# Fitting an antibody to a RelE/ParE family toxin

How does an antibody cover a surface where greasy side chains sit among amides and charges? Burying hydrocarbon tends to pay, but a polar group stripped of its water needs a new partner. That was the problem at this site on a type II toxin-antitoxin system RelE/ParE family toxin from the Bacteroidota/Chlorobiota group.

Here is the target: MRILEPFEDHFWEFYNSLPDQAKKKVDYVLQMVITLDRIPKQFFKHLVDGIYEIRIKSGSDIYRIFCFFDEGKPVILLNAIQKKTQKTPRKELERAKSLRSKYYESKDD

And here is the starting antibody Fv: VH: QVQLVQSGAEVKKPGASVKVSCKAFGYDFDLDLIHWVRQAPGQGLEWVGWILPGLGETKYAQKFQGRVTMTRDTSISTAYMELSRLRSDDTAVYYCARLDTSFSFAWLGVWGQGTMVTVSS VL: DIQMTQSPSSVSASVGDRVTIACRASQDISNYLNWYQQRPGKAPQLLIYAASNLQSGVPSRFSGSGSGTDFTLTINSLQPEDFATYYCQQLWSNPGTFGGGTKLEIK

Every structure came from a prediction model and every effect from its assessment of the interface, so nothing was measured. Antibody residues carry VH or VL, target residues have no prefix, and numbering is sequential along each chain.

At the start, VH lay across the target's helical residues Y28, Q31, M32 and T35, with CDR-H3 reaching over to L4 and W12. VL met the N-terminus at M1 and I3. Each variant was built on the best design so far, and its substitutions were carried forward only if it took over that place.

## VH F103H

We began in CDR-H3 with VH F103H. The phenylalanine had rested among L4, P6, F11, W12, L30 and L77, with a backbone hydrogen bond to D27.

Honestly, the mutant looked like a step backward in the prediction. It had no reliable pose, but a smaller, more polar ring probably suited those hydrophobic neighbours less well.

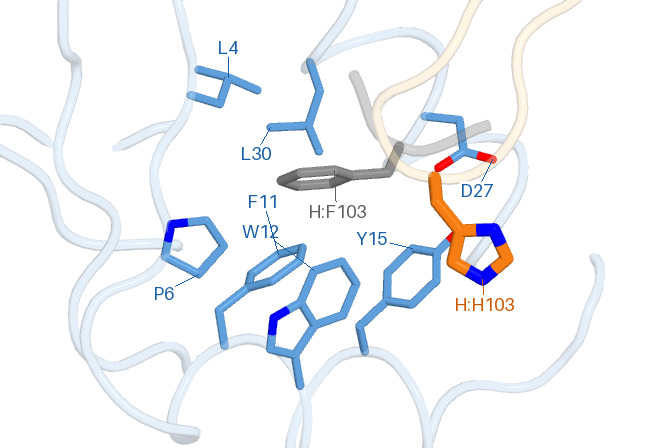
VH F103H is laid onto the earlier pose, with the old side chain gray, the new one orange and target residues such as F11, W12 and L30 blue. Each close-up shows one of several predicted models, with close polar atoms joined by dashes; the description keeps to bonds found in a majority of the models.

## VH L31E and VL W92Y

VH L31E put an acid in CDR-H1, where leucine had touched Y28. VL W92Y shrank the CDR-L3 ring that lay against I3.

In terms of predicted binding, the pair was an improvement, and it became the best design so far. VH E31 kept the Y28 contact and added a salt bridge to K25, while VL Y92 stayed on I3. The charge pair was a plausible cause, though neither substitution was tested alone.

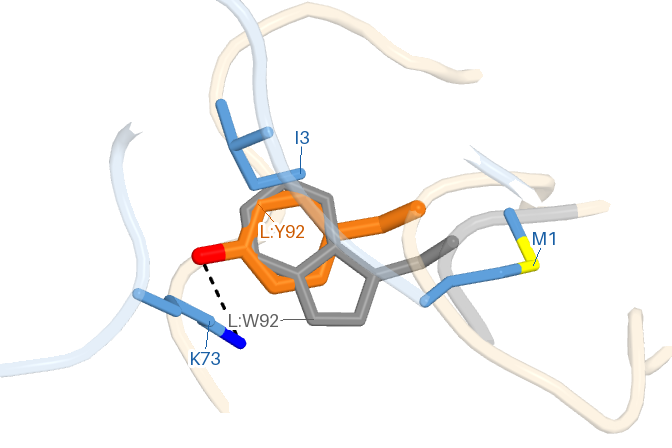
VL W92Y is shown beside M1, I3 and K73.

## VH T101P and VH S104D

Next came VH T101P and VH S104D, both in CDR-H3. The threonine had leaned on Q31, and the serine had grazed L4 and I34.

What these substitutions did to modelled binding was weaken it sharply. No dependable pose emerged. Proline could have distorted the loop, and aspartate could have been costly to bury beside hydrocarbon.

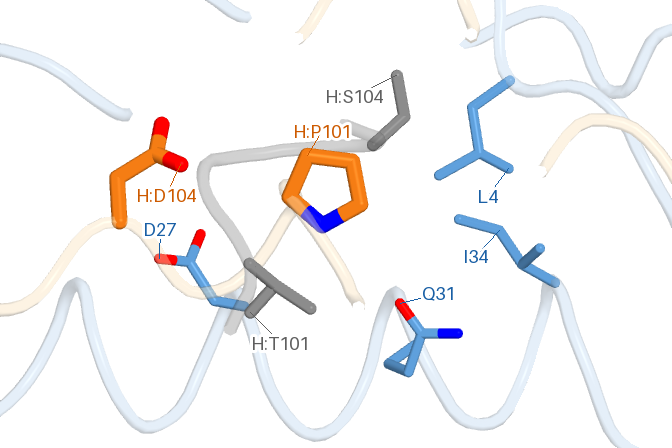
VH T101P and VH S104D are overlaid on the earlier pose near L4, D27, Q31 and I34.

## VH F103R

Consider VH F103R, which put arginine in place of the ring surrounded by F11, W12, L30 and their neighbours.

It was predicted to worsen binding greatly. The new contacts were uncertain, but a positive charge would presumably have found little in that nonpolar pocket to replace its water.

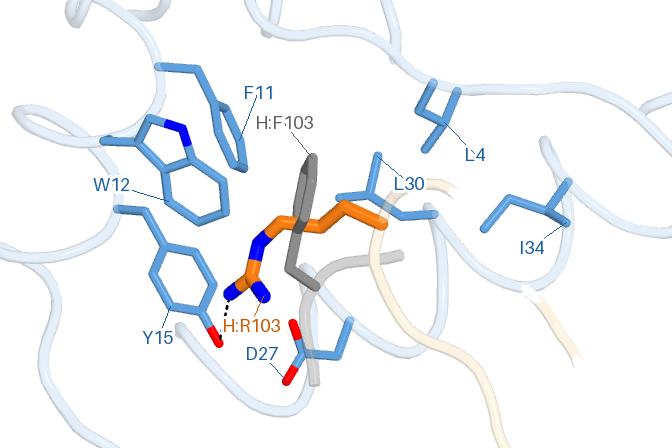
VH F103R appears with L4, F11, W12, D27 and L30.

## VH T101P

Here VH T101P was tried alone, again replacing the threonine against Q31.

Frankly, the computed result looked like a long step backward, with no trustworthy pose. So proline was enough to do damage without the aspartate. It removes a backbone NH and restricts the chain, which may have disturbed the shape of CDR-H3.

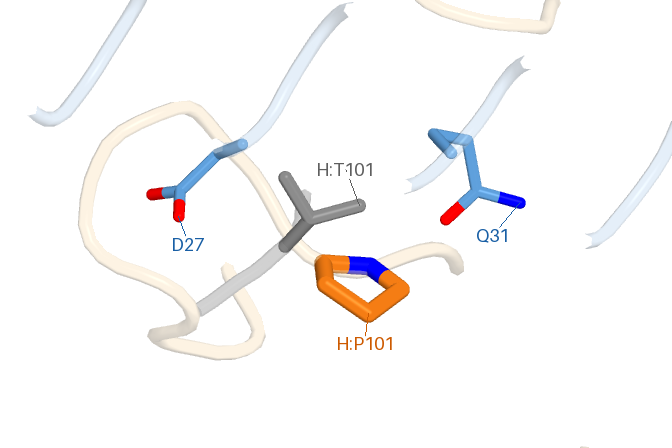
VH T101P is placed on the earlier pose beside D27 and Q31.

## VH L52W and VH F103P

VH L52W enlarged the CDR-H2 residue resting on M32, while VH F103P replaced the ring in the pocket by F11 and W12.

For predicted binding, this was a large step down from the best design so far, and the antibody could not be placed with confidence. Losing the ring seemed a likely cause, but the tryptophan's share remained unknown.

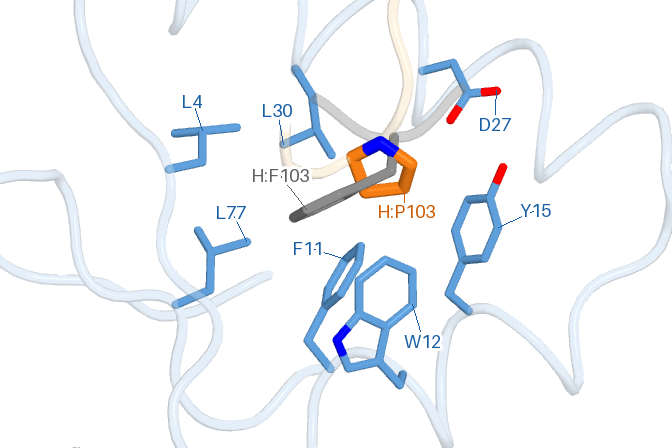
VH F103P is drawn among L4, F11, W12, L30 and L77.

## VH L33N

In CDR-H1, VH L33N exchanged a leucine that only brushed Q31 and T35 for an amide of similar size.

What that did to expected binding was weaken it severely, leaving no clear pose. Although both neighbours were polar, the position may have needed a nonpolar surface to cover their carbon atoms.

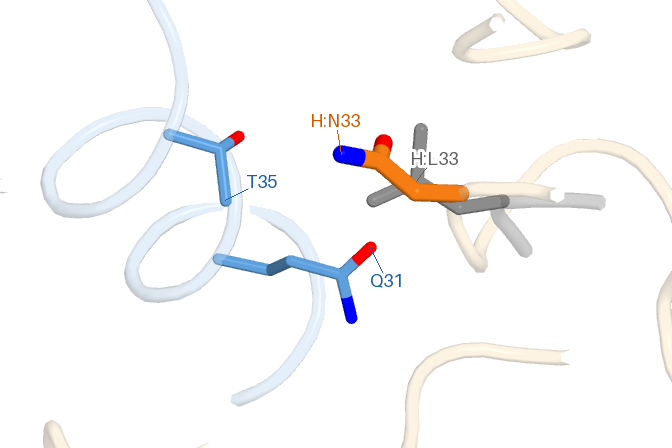
VH L33N is shown next to Q31 and T35.

## VH F103Y

Now consider VH F103Y, which added just a hydroxyl to the ring enclosed by L4, P6, F11, W12, L30 and L77.

Modelled binding became far worse. Without a reliable pose we can only infer why: the pocket may have offered neither room nor a hydrogen-bond partner for that oxygen.

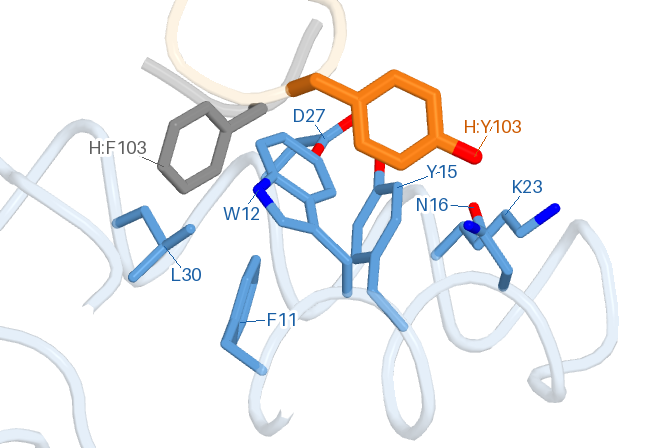
VH F103Y is superimposed on the earlier pose with F11, W12, Y15, D27 and L30.

## VH E31D, VH W50Q, VH T101L and VL N94Y

VH E31D shortened the acid that met K25 and Y28, and VH W50Q removed an indole from T35. VH T101L replaced the threonine on Q31, and VL N94Y the asparagine on M1.

Honestly, this variant looked like a major setback in the prediction. Its geometry was unresolved, and with four loops changed together, no single substitution could be blamed.

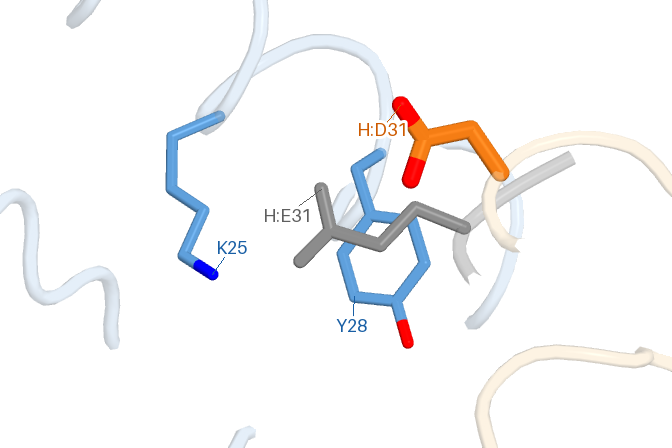
VH E31D appears beside K25 and Y28.

## VH L33F

VH L33F put an aromatic ring where leucine had made glancing contact with Q31 and T35.

In terms of computed binding, it was a large improvement, and it joined VH E31 and VL Y92 in the best design so far. The ring settled against both Q31 and T35, and nearby VH D30 gained a backbone hydrogen bond to Y28. A broader nonpolar face probably filled space that leucine had left open, which would also fit the asparagine result.

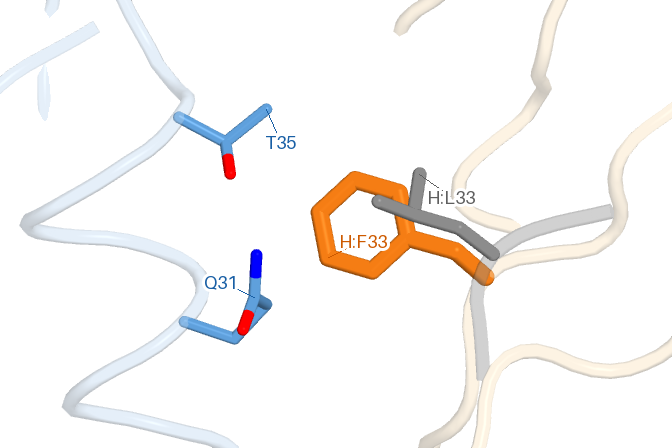
VH L33F is drawn with Q31 and T35.

## VL Y92F

VL Y92F took the hydroxyl off the tyrosine lying against I3.

What it did to predicted binding was leave it about as it was, so tyrosine stayed. Phenylalanine made the same contact, suggesting that the hydroxyl contributed little in this design.

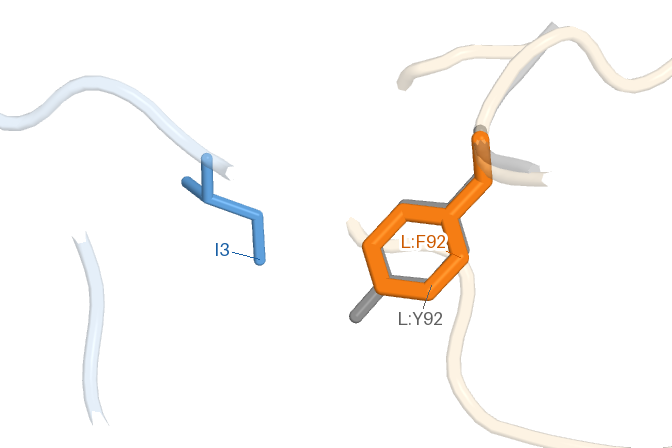
VL Y92F is shown alongside I3.

## VH A106I and VL N94F

Take VH A106I, which enlarged a CDR-H3 alanine just within reach of Q31, together with VL N94F, which replaced the asparagine on M1.

The pair was expected to worsen binding. Yet VH I106 now pressed against Q31, and VL F94 reached both M1 and T35. Those added contacts did not explain the loss.

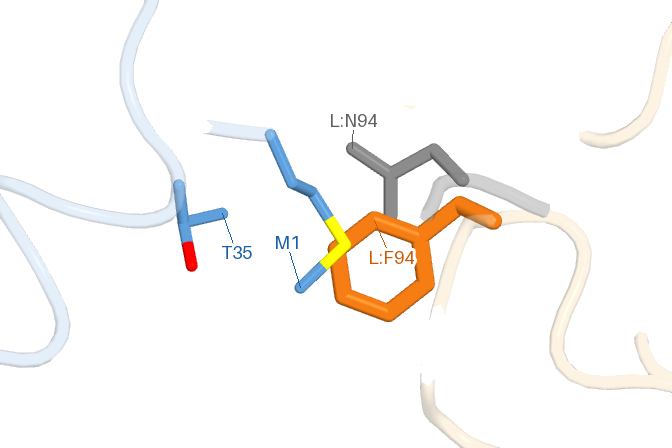
VL N94F appears with M1 and T35.

## VH D32H, VH S102K, VH S104T and VL G96W

VH D32H changed a residue that skimmed Y28, VH S102K one at the edge of Y15 and D27, and VH S104T one lightly touching L4, Q31 and I34. VL G96W replaced a glycine with no consistent target contact.

In truth, the prediction looked like a wash, and none was kept. VH H32 and VH K102 remained peripheral, VH T104 rested on L4 and I34, and VL W96 met M1. VH K59 gained a salt bridge to D37, but VH F103 lost its packing against L4. Gains and losses may have cancelled.

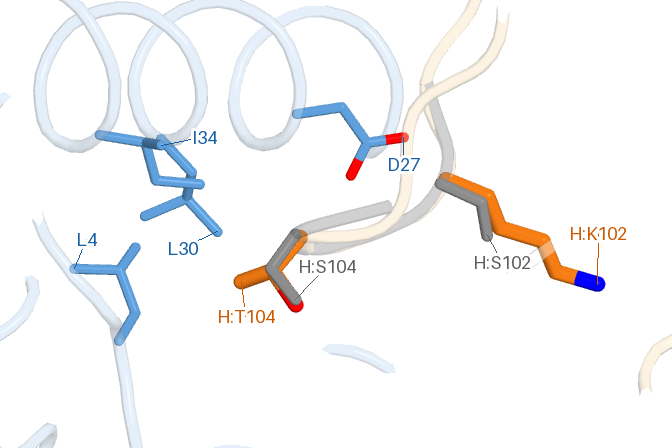
VH S104T and VH S102K are shown with L4, D27, L30 and I34.

## VH F33D, VH L52F, VH L99Q and VH S104M

VH F33D swapped the ring on Q31 and T35 for an acid, and VH L52F enlarged the leucine on Y28 and M32. VH L99Q made another neighbour of Q31 polar, while VH S104M lengthened the serine grazing L4, Q31 and I34.

In modelled binding, this fell far below the best design so far and gave no credible pose. The earlier results at VH 33 made the aspartate a suspect, though it was not isolated.

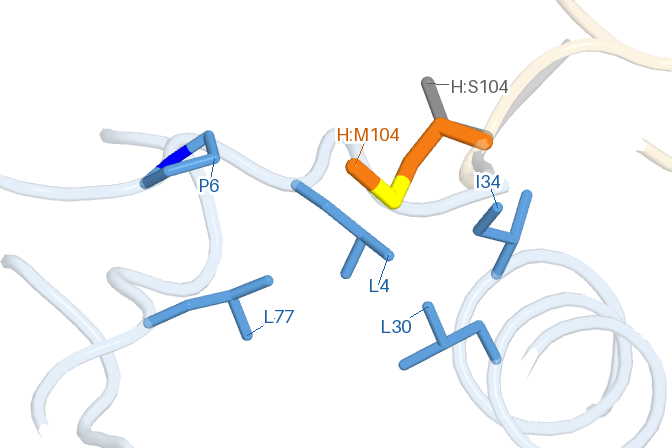
VH S104M is laid onto the earlier pose among L4, P6, L30, I34 and L77.

## VH A106I and VL G96W

This variant paired VH A106I with VL G96W. The alanine had only brushed Q31, and the glycine had made no lasting contact.

Their effect on predicted binding was to weaken it. Both new side chains merely grazed M1, and the isoleucine also skimmed Q31. Packing was lost between VH L52 and Y28, VL Y92 and I3, and VL N94 and M1. The added bulk may have shifted the antibody on the target.

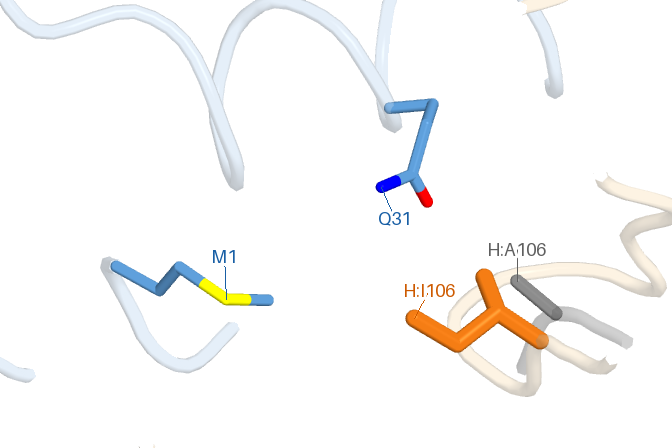
VH A106I is drawn near M1 and Q31.

## VH F103G

Consider VH F103G, which removed the side chain altogether. In this design, the phenylalanine filled its usual pocket and made backbone hydrogen bonds to Y15 and D27.

Computed binding dropped steeply, even though glycine kept both bonds. VH T101 picked up D27 and VH F105 reached W12, while VH D30 lost its bond to Y28 and VH L55 left P40. Apparently neither the backbone bonds nor the new contacts could make up for the buried ring, and glycine may also have loosened the loop.

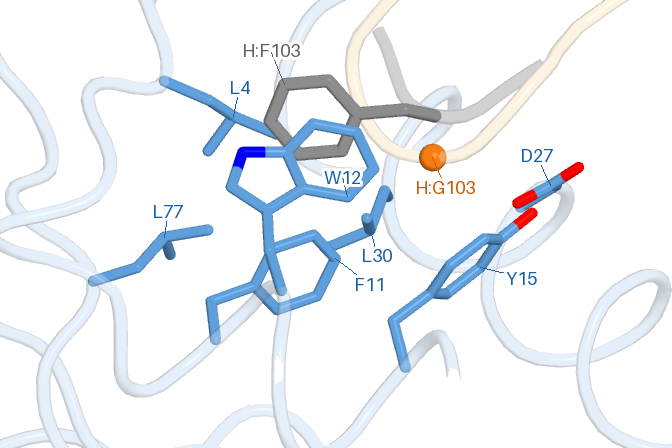
VH F103G appears with F11, W12, Y15, D27 and L30.

## VH L99M and VH S102A

VH L99M replaced the branched side chain against Q31 with a more flexible one. VH S102A trimmed the serine at the fringe of Y15 and D27.

Honestly, this looked like a step backward in the model. VH M99 still met Q31, VH A102 brushed only D27, and VH L55 gained F43. However, VH F33 lost its packing on Q31 and VH D30 its bond to Y28, so a disturbed CDR-H1 may have been the cost.

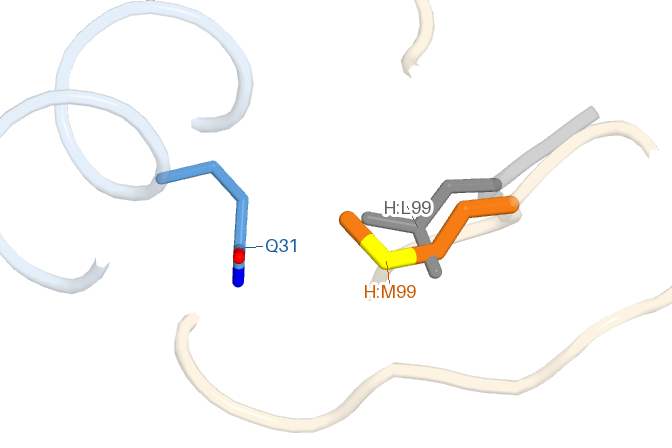
VH L99M is shown beside Q31.

## VH D32H, VH A106I, VL L91G and VL N94F

VH D32H and VH A106I changed residues in light contact with Y28 and Q31, respectively. VL L91G removed a leucine that grazed M1, and VL N94F replaced the asparagine resting on that same methionine.

In terms of predicted binding, this improved on the best design so far, and all four were kept. VH I106 now lay against M1 and I34, VH H32 brushed Q31, and VL G91 and VL F94 only skimmed M1. VH F33 gained M32, VH L55 reached F43, and VH K59 formed a salt bridge with D37. In exchange, VH L99 lost its packing on Q31, and the backbone bonds from VH D30 to Y28 and VH F103 to D27 disappeared.

Why did isoleucine fare differently in this company? Perhaps removing VL L91 made room for it, although no variant tested that pairing alone.

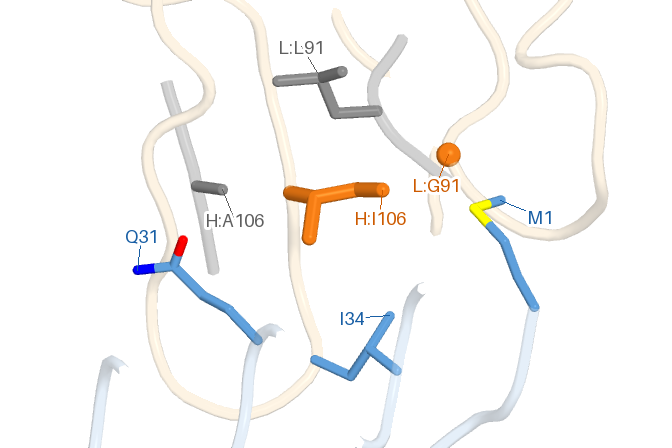
VH A106I and VL L91G are drawn with M1, Q31 and I34.

## VH L31E, D32H, L33F and A106I with VL L91G, W92Y and N94F

That last variant was the best overall. With these seven substitutions, it had a confidently modelled interface and was predicted to bind far better than the start.

Here is its sequence: VH: QVQLVQSGAEVKKPGASVKVSCKAFGYDFDEHFIHWVRQAPGQGLEWVGWILPGLGETKYAQKFQGRVTMTRDTSISTAYMELSRLRSDDTAVYYCARLDTSFSFIWLGVWGQGTMVTVSS VL: DIQMTQSPSSVSASVGDRVTIACRASQDISNYLNWYQQRPGKAPQLLIYAASNLQSGVPSRFSGSGSGTDFTLTINSLQPEDFATYYCQQGYSFPGTFGGGTKLEIK

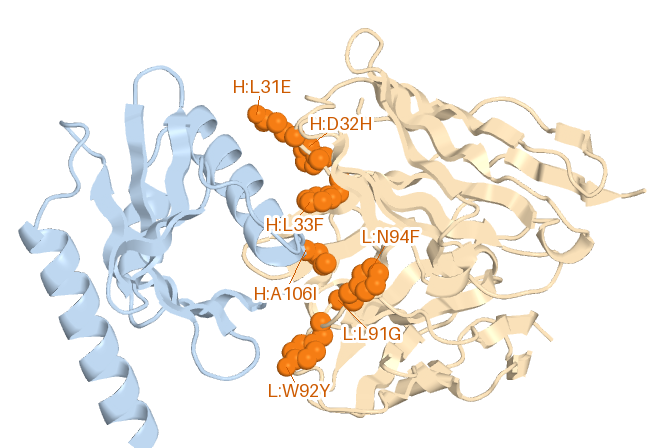
The whole complex shows the target in pale blue and the antibody in pale orange, with side chains that differ from the start as orange spheres.

So what did this target want? Above all, the predictions favored phenylalanine at VH 103, in the pocket formed by L4, P6, F11, W12, L30 and L77. They also favored phenylalanine at VH 33, spread over Q31, M32 and T35. Around those rings, the best model placed the hydrophobic VH W50, VH L52 and VH L55 on the surface running from Y28 to F43.

Toward the edges, it paired VH E31 with K25 and VH K59 with D37, though neither salt bridge was tested in isolation. At VL 92, tyrosine and phenylalanine served about equally against I3. Isoleucine at VH 106 was favored only in the combination that included glycine at VL 91.

The predictions argued against proline at VH 101, a small polar residue at VH 33, and added bulk around VH 106 and CDR-L3 with nothing trimmed in return. Most consistently, they disfavored every replacement tried for VH F103, even one that added only a hydroxyl.